The binder covers a helical stretch of its target, a YafO family toxin from a type II toxin-antitoxin system of an unclassified Pseudomonas, along with the chain's tail and a neighbouring loop. This surface has a largely nonpolar middle and an acidic rim.

Target sequence: MQVDVHPDLESALGSDKATFVTRFCDWKKGDEFGSYFFGKNGGYRTPTLDFPQSQLMHVHLVPLHDVKQLGIWNRLSDRRSRKTSNRVLIYAERSSTQYLLIDILEEADDPHTIANMTTQEDKDMMYAYAAIANCYIESGDILIID

Starting minibinder, 79 residues: RRRRARRRLRGLLRALREALEKFRTASDFRRAFNVLNTIYVAARYYAENSDDAELKREFERLEREYEEALADYERRLRQ

Computed backbone of the complex, before any changes:
Amino acid sequence: MQVDVHPDLESALGSDKATFVTRFCDWKKGDEFGSYFFGKNGGYRTPTLDFPQSQLMHVHLVPLHDVKQLGIWNRLSDRRSRKTSNRVLIYAERSSTQYLLIDILEEADDPHTIANMTTQEDKDMMYAYAAIANCYIESGDILIID
Amino acid sequence: RRRRARRRLRGLLRALREALEKFRTASDFRRAFNVLNTIYVAARYYAENSDDAELKREFERLEREYEEALADYERRLRQ
């Protein structure tokens, strides 16, 4: 299994990168509900770009700073229900064995509002993610925008 | 925030220039064009929403090169 990490996310993760990648690999190799660290997983429908569209994916992450969200997460985990939170990993799936981890939106970023693209900045972020994902899926190259 | 969008547009214009060059020399021209088109659409989005006249003019120059690449791509598809 090949899991690449966008340089910007690698910088943000620092020493946590290796552990995060290991947990992601274990999650993808196992049952979708078999990891404490990952929850609800799916693709975004938007933005739609005027070219062949690759799927921009996201998965909910165990909360780090929101105690109420963590309590809800733990209750859902105990019931083996699909876990939800306001902490999200943005990623691309090129194949069942090749992924690019693009960014983590933390609780304070309000990731579900960003995904609704309600402000110009939200739209800018989502378009950048979509471009990065499509380039990776098409070529295996990591698009550097910054 | 506007500084971040301007920085992203600069990065996309750099990537667009590189993708145009890669398309000109690619053996797999279909895949190379799909990458080029992805970057072009993203750059167009950022340029249309930018208030930076210099970056918008740079995009317009690269857009003319993209239009030539599109015409070349369409010719190759007919072969």

Binder helix 2 lies along the target from Q120 to E138 and reaches target loop residues L49, D50 and F51. Helix 1 meets the target's I145 and pairs basic side chains with its E121, D141 and D146. Every structure and every effect on binding here is computed, not measured. Each step makes one replacement in the parent sequence, the best binder so far.

## Step 1: T38→I

With T38→I in helix 2, computed binding goes up. Threonine touches the target's F51, A131, N134 and C135 and hydrogen-bonds to N134. Isoleucine gives up that bond and the A131 contact but keeps the rest, suggesting that this patch prefers a nonpolar partner. Elsewhere, binder V35 gains contact with target E138, while R1 loses its salt bridge to target E121 and R31 its hydrogen bond to the E138 backbone. I38 enters the parent sequence.

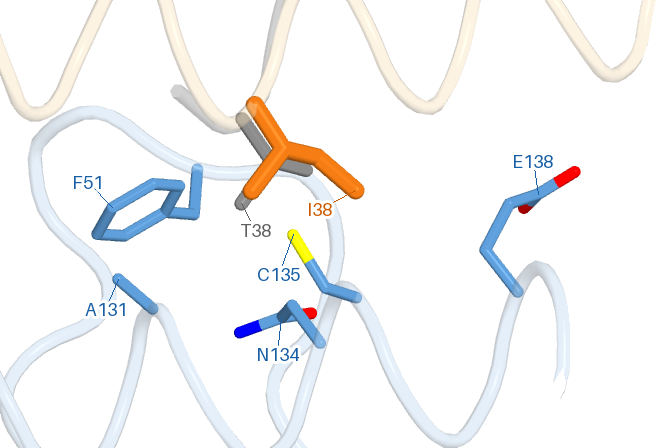
T38→I beside target F51, A131, N134, C135 and E138, with the old side chain gray, the new one orange and target residues blue. Throughout, dashed lines are the polar contacts of just the one model drawn; the discussion ignores those that don't recur across predictions.

## Step 2: A42→M

A42→M, a turn further along helix 2, sends computed binding sharply down. Alanine only grazes the target's A131, whereas methionine presses against both Y127 and A131. The added contact probably reflects crowding where the helices approach closely. A42 stays.

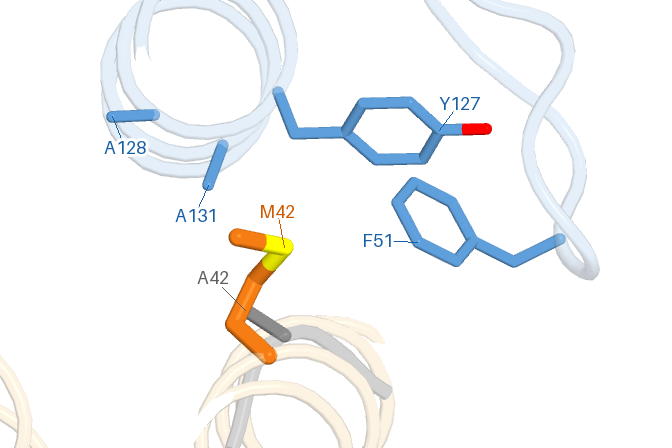
A42→M with target F51, Y127, A128 and A131.

## Step 3: R31→H

After R31→H, early in helix 2, computed binding goes far down. Arginine rests against the target's E138, and histidine forms a hydrogen bond to it instead. That bond apparently cannot make up for exchanging a flexible chain for a short, rigid ring, and R31 remains.

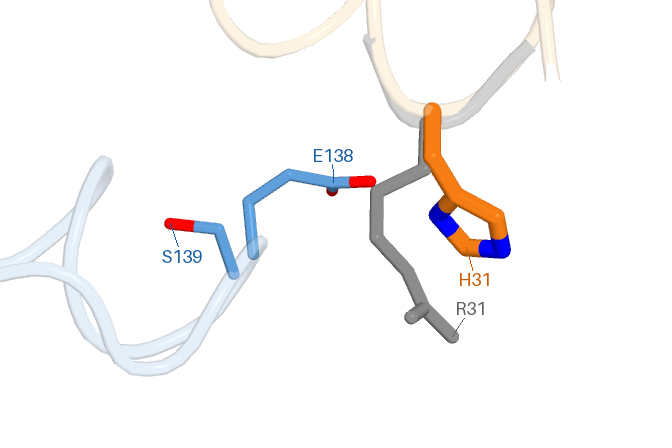
R31→H near target E138 and S139.

## Step 4: I39→Y

I39→Y in helix 2 brings computed binding down steeply. Isoleucine sits against the target's C135; with tyrosine, the binder cannot be placed reliably, so there are no new contacts to read. The ring may be too large for the space. The parent sequence keeps I39.

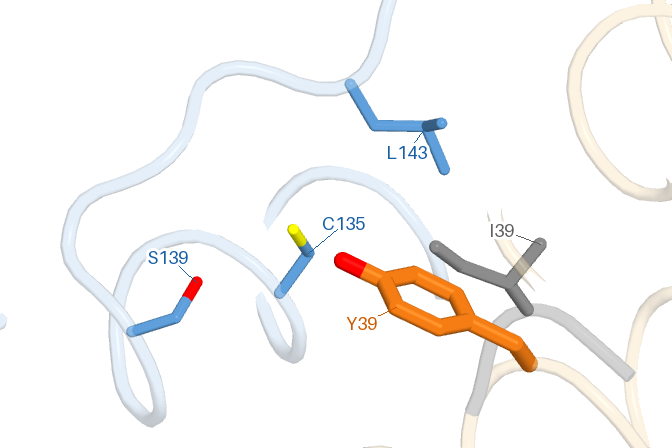
I39→Y with target C135, S139 and L143.

## Step 5: R8→Q

With R8→Q in helix 1, computed binding goes down. Both side chains touch the target's I145, but only arginine forms salt bridges with its E121 and D146. Positive charge seems useful along this acidic rim, and R8 is retained.

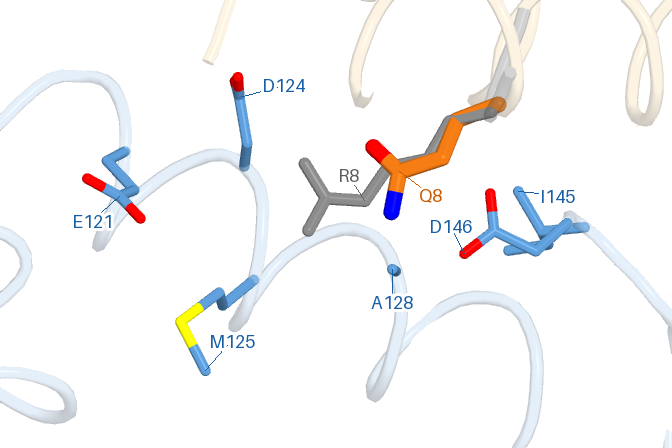
R8→Q among target E121, D124, M125, A128, I145 and D146.

## Step 6: N34→H

The helix 2 replacement N34→H takes computed binding down. Histidine touches and hydrogen-bonds to the target's E138 just as asparagine does, so the contacts do not explain the drop. N34 stays.

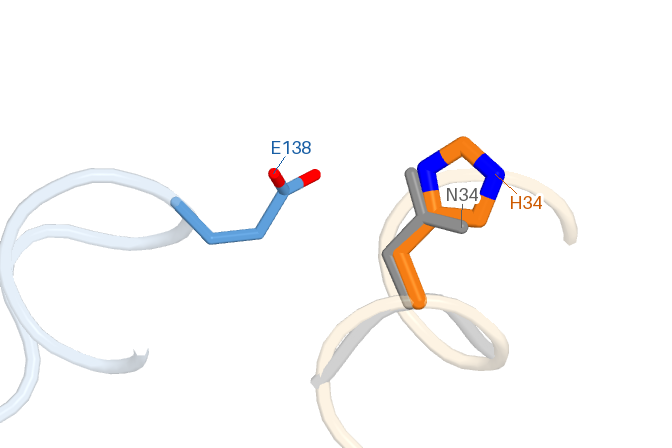
N34→H next to target E138.

## Step 7: R31→F

R31→F makes computed binding go down by a wide margin. Arginine's contact with the target's E138 gives way to a phenylalanine contact with neighbouring S139. As with histidine, a rigid ring seems a poor match for this polar end of the target helix. The replacement is dropped.

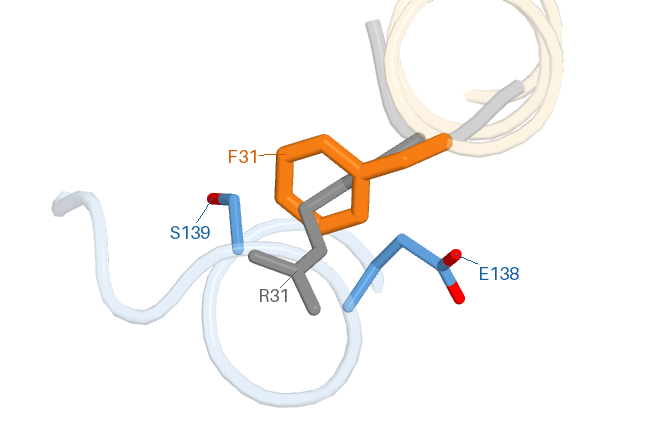
R31→F beside target E138 and S139.

## Step 8: L12→Y

Following L12→Y in helix 1, computed binding goes down. Tyrosine keeps leucine's contact with the target's I145 and also reaches its A131. Binder R14 gains a hydrogen bond to the I145 backbone, while binder R31 loses touch with target E138. The larger side chain may disturb the surrounding fit, and L12 is kept.

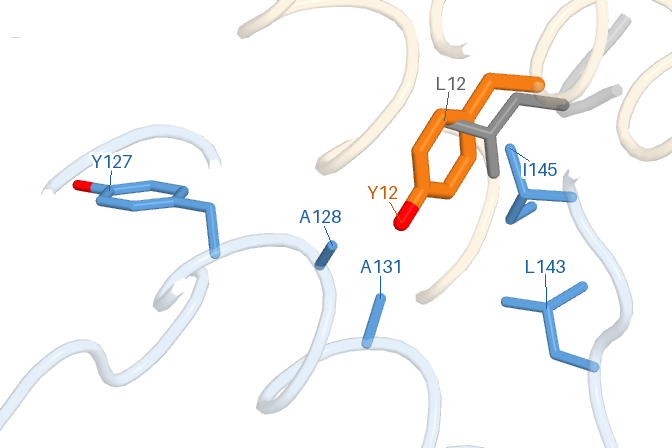
L12→Y with target Y127, A128, A131, L143 and I145.

## Step 9: I38→M

With I38→M, computed binding goes sharply down. Methionine touches the target's F51, N134 and C135, as isoleucine does, and adds E138. Nonpolar character alone thus seems insufficient: the site may favor the compact, β-branched shape that isoleucine shares with threonine. I38 remains.

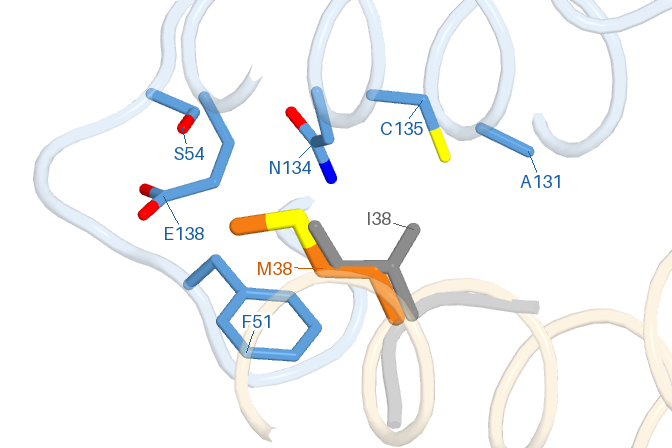
I38→M among target F51, S54, A131, N134, C135 and E138.

## Step 10: E63→M

E63→M in helix 3 moves computed binding up. Neither residue makes lasting contact with the target, so the interface offers no explanation. An effect on the binder's own helix packing is possible. M63 joins I38 in the parent sequence.

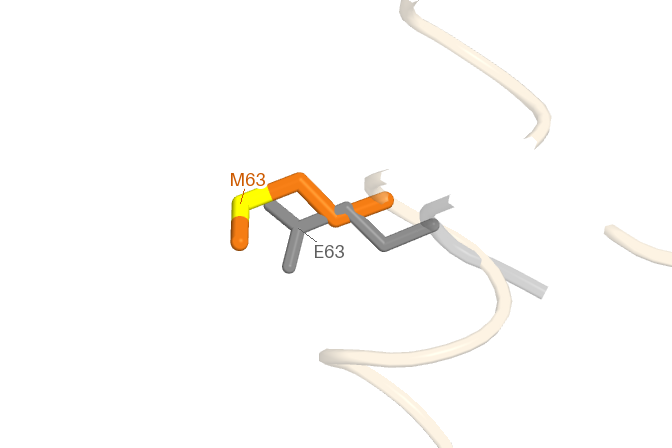
E63→M, with no target residue close enough to draw.

## Step 11: Y66→I

After Y66→I, also in helix 3, computed binding goes far down. Neither side chain steadily touches the target, yet the binder shifts. Its I38 and I39 both lose target C135, and I39 also loses L143. Binder R14 and K22 gain salt bridges to target D146 and D141, respectively, and binder F23 meets D141. Tyrosine may support the fold that holds helix 2 in place, and it is kept.

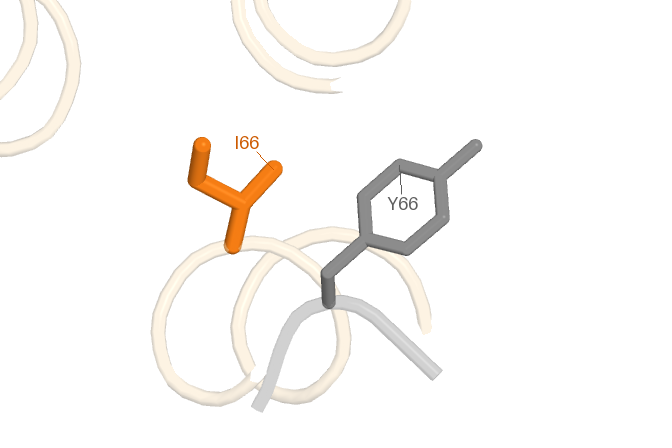
Y66→I, with no target residue near enough to show.

## Step 12: Y46→F

Y46→F, late in helix 2, sends computed binding up. Removing the hydroxyl ends a hydrogen bond to the backbone of target D124, but the ring still lies against that residue, and binder I38 gains contact with target E138. Burying the hydroxyl may cost more than its bond returns. F46 is carried forward.

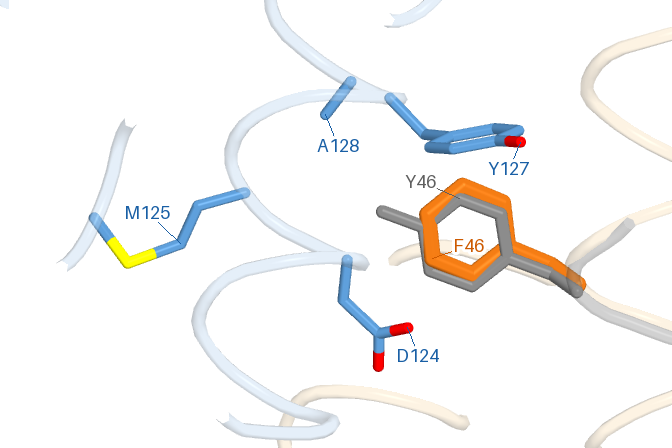
Y46→F with target D124, M125, Y127 and A128.

## Step 13: R31→Q

R31→Q leaves computed binding about level. In the current parent sequence arginine touches the target's S139; glutamine does too, and adds a hydrogen bond to the E138 backbone. Binder R4 gains contact with target E121, while binder V41 loses target D50. A flexible polar chain appears sufficient here, with or without charge. Lacking a clear gain, the parent sequence keeps R31.

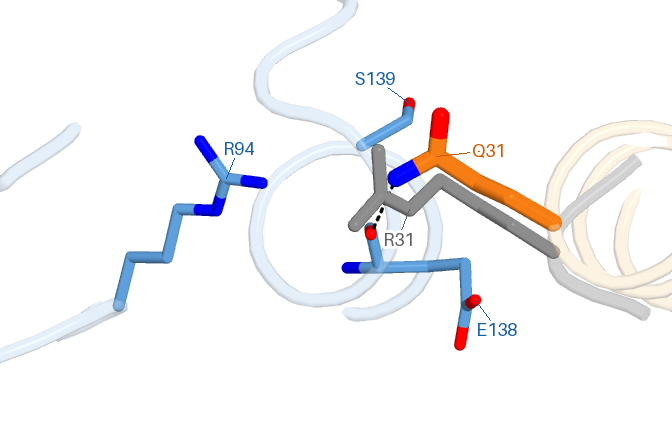
R31→Q near target R94, E138 and S139.

## Step 14: I39→F

With I39→F, computed binding goes down steeply. Phenylalanine retains isoleucine's contacts with the target's C135 and L143, but the binder settles differently. Its R4 and R8 lose their salt bridges to target E121, and its N34 loses the hydrogen bond to target E138. Binder R2 now pairs with E121, and R4 with target D103. Together with the tyrosine result, this suggests that an aromatic ring is too bulky here. I39 stays.

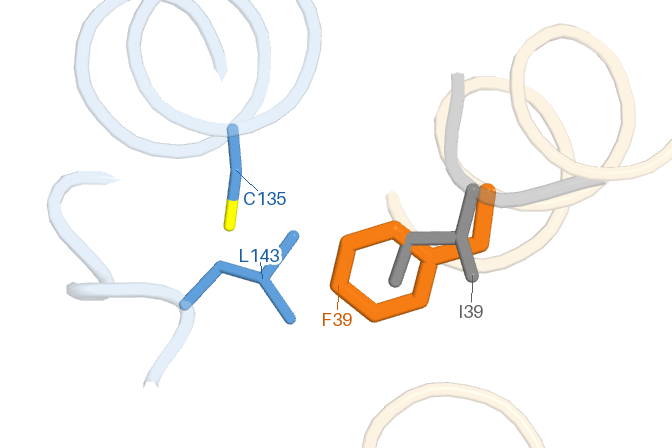
I39→F beside target C135 and L143.

## Step 15: V41→W

After V41→W in helix 2, computed binding is essentially unchanged. Valine touches the target's L49 and D50, tryptophan only D50, and binder R7 gains a salt bridge to target D146. This loop-facing position seems to have room for bulk without rewarding it. V41 is retained.

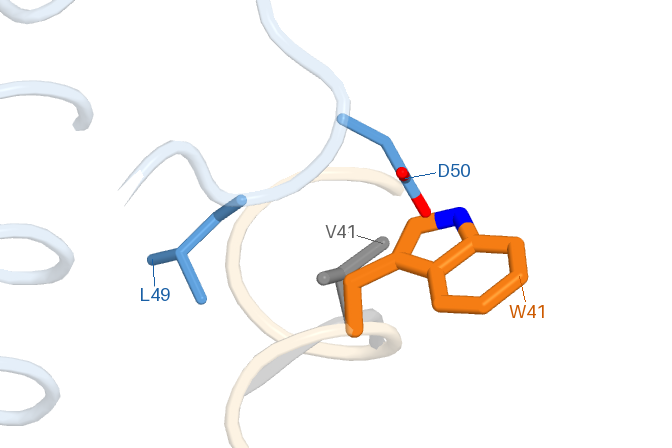
V41→W next to target L49 and D50.

## Step 16: A42→G

A42→G drives computed binding far down. Alanine's light touch on the target's A131 disappears. Binder R8 loses its salt bridge to target E121, and binder V41 loses target L49. Meanwhile binder G11 gains a hydrogen bond between its backbone and that of target I145, and binder R31 approaches the target's like-charged R94. Alanine's methyl may both fill a small gap and steady helix 2, and A42 stays.

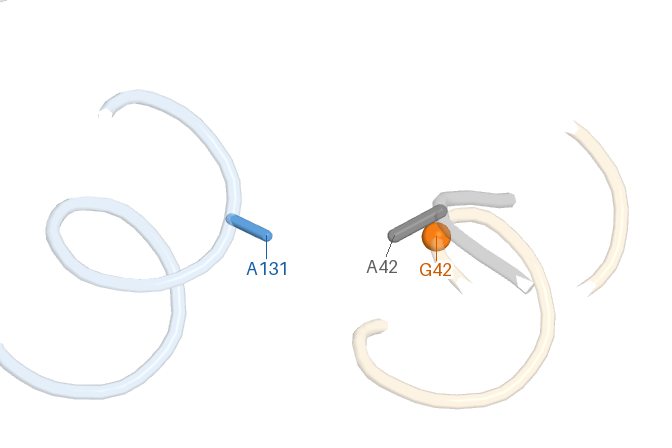
A42→G with target A131.

## Step 17: A42→D

With A42→D, computed binding goes down heavily. Alanine brushes the target's A131, but the aspartate variant yields no dependable arrangement of the complex. A charged group in this tight, nonpolar space is probably costly to bury. The replacement is not kept.

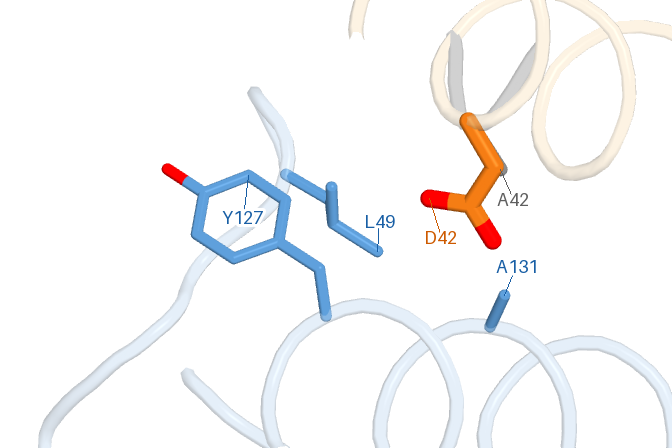
A42→D, overlaid on the parent's bound position, with target L49, Y127 and A131.

## What the predictions favor

The best design carries T38→I, E63→M and Y46→F. Its computed binding is far above that of the start, and its interface is predicted with confidence.

Final sequence: RRRRARRRLRGLLRALREALEKFRTASDFRRAFNVLNIIYVAARYFAENSDDAELKREFERLMREYEEALADYERRLRQ

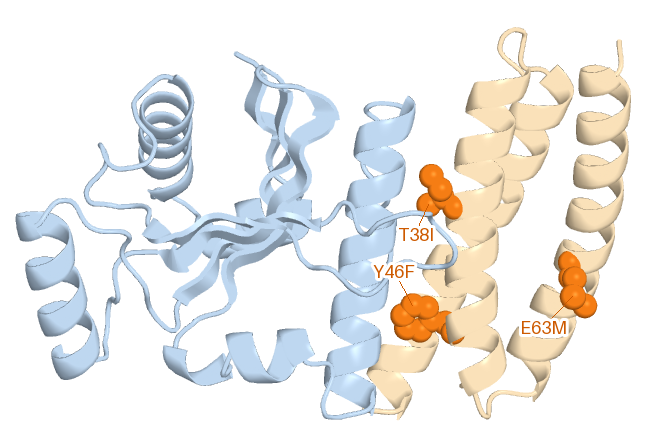
The final complex, with the target pale blue, the binder pale orange and side chains that differ from the start as orange spheres.

The predictions favor a closely fitted nonpolar core on binder helix 2: isoleucine at 38 against target F51, N134 and C135, isoleucine at 39 against target C135 and L143, and alanine at 42 opposite target A131. At 46, phenylalanine is preferred to tyrosine against target D124.

Around this core, they favor R8 facing the acidic rim, leucine at 12 on target I145, asparagine at 34 bonding to target E138, and a flexible polar residue, arginine or glutamine, at 31. Position 41 accepts valine or tryptophan. Binder R4 and R44 pair with target E121 and D50, and binder Y45 hydrogen-bonds to target Q120 and D124, though no step tests these three. Away from the interface, M63 and Y66 are favored, perhaps through the binder's fold.

The predictions disfavor rings at 31, 34 and 39, tyrosine at 12, methionine at 38, loss of charge at 8, and a larger, smaller or acidic residue at 42. On this surface, a side chain that reaches more of the target often gives weaker computed binding than one that fits the space available.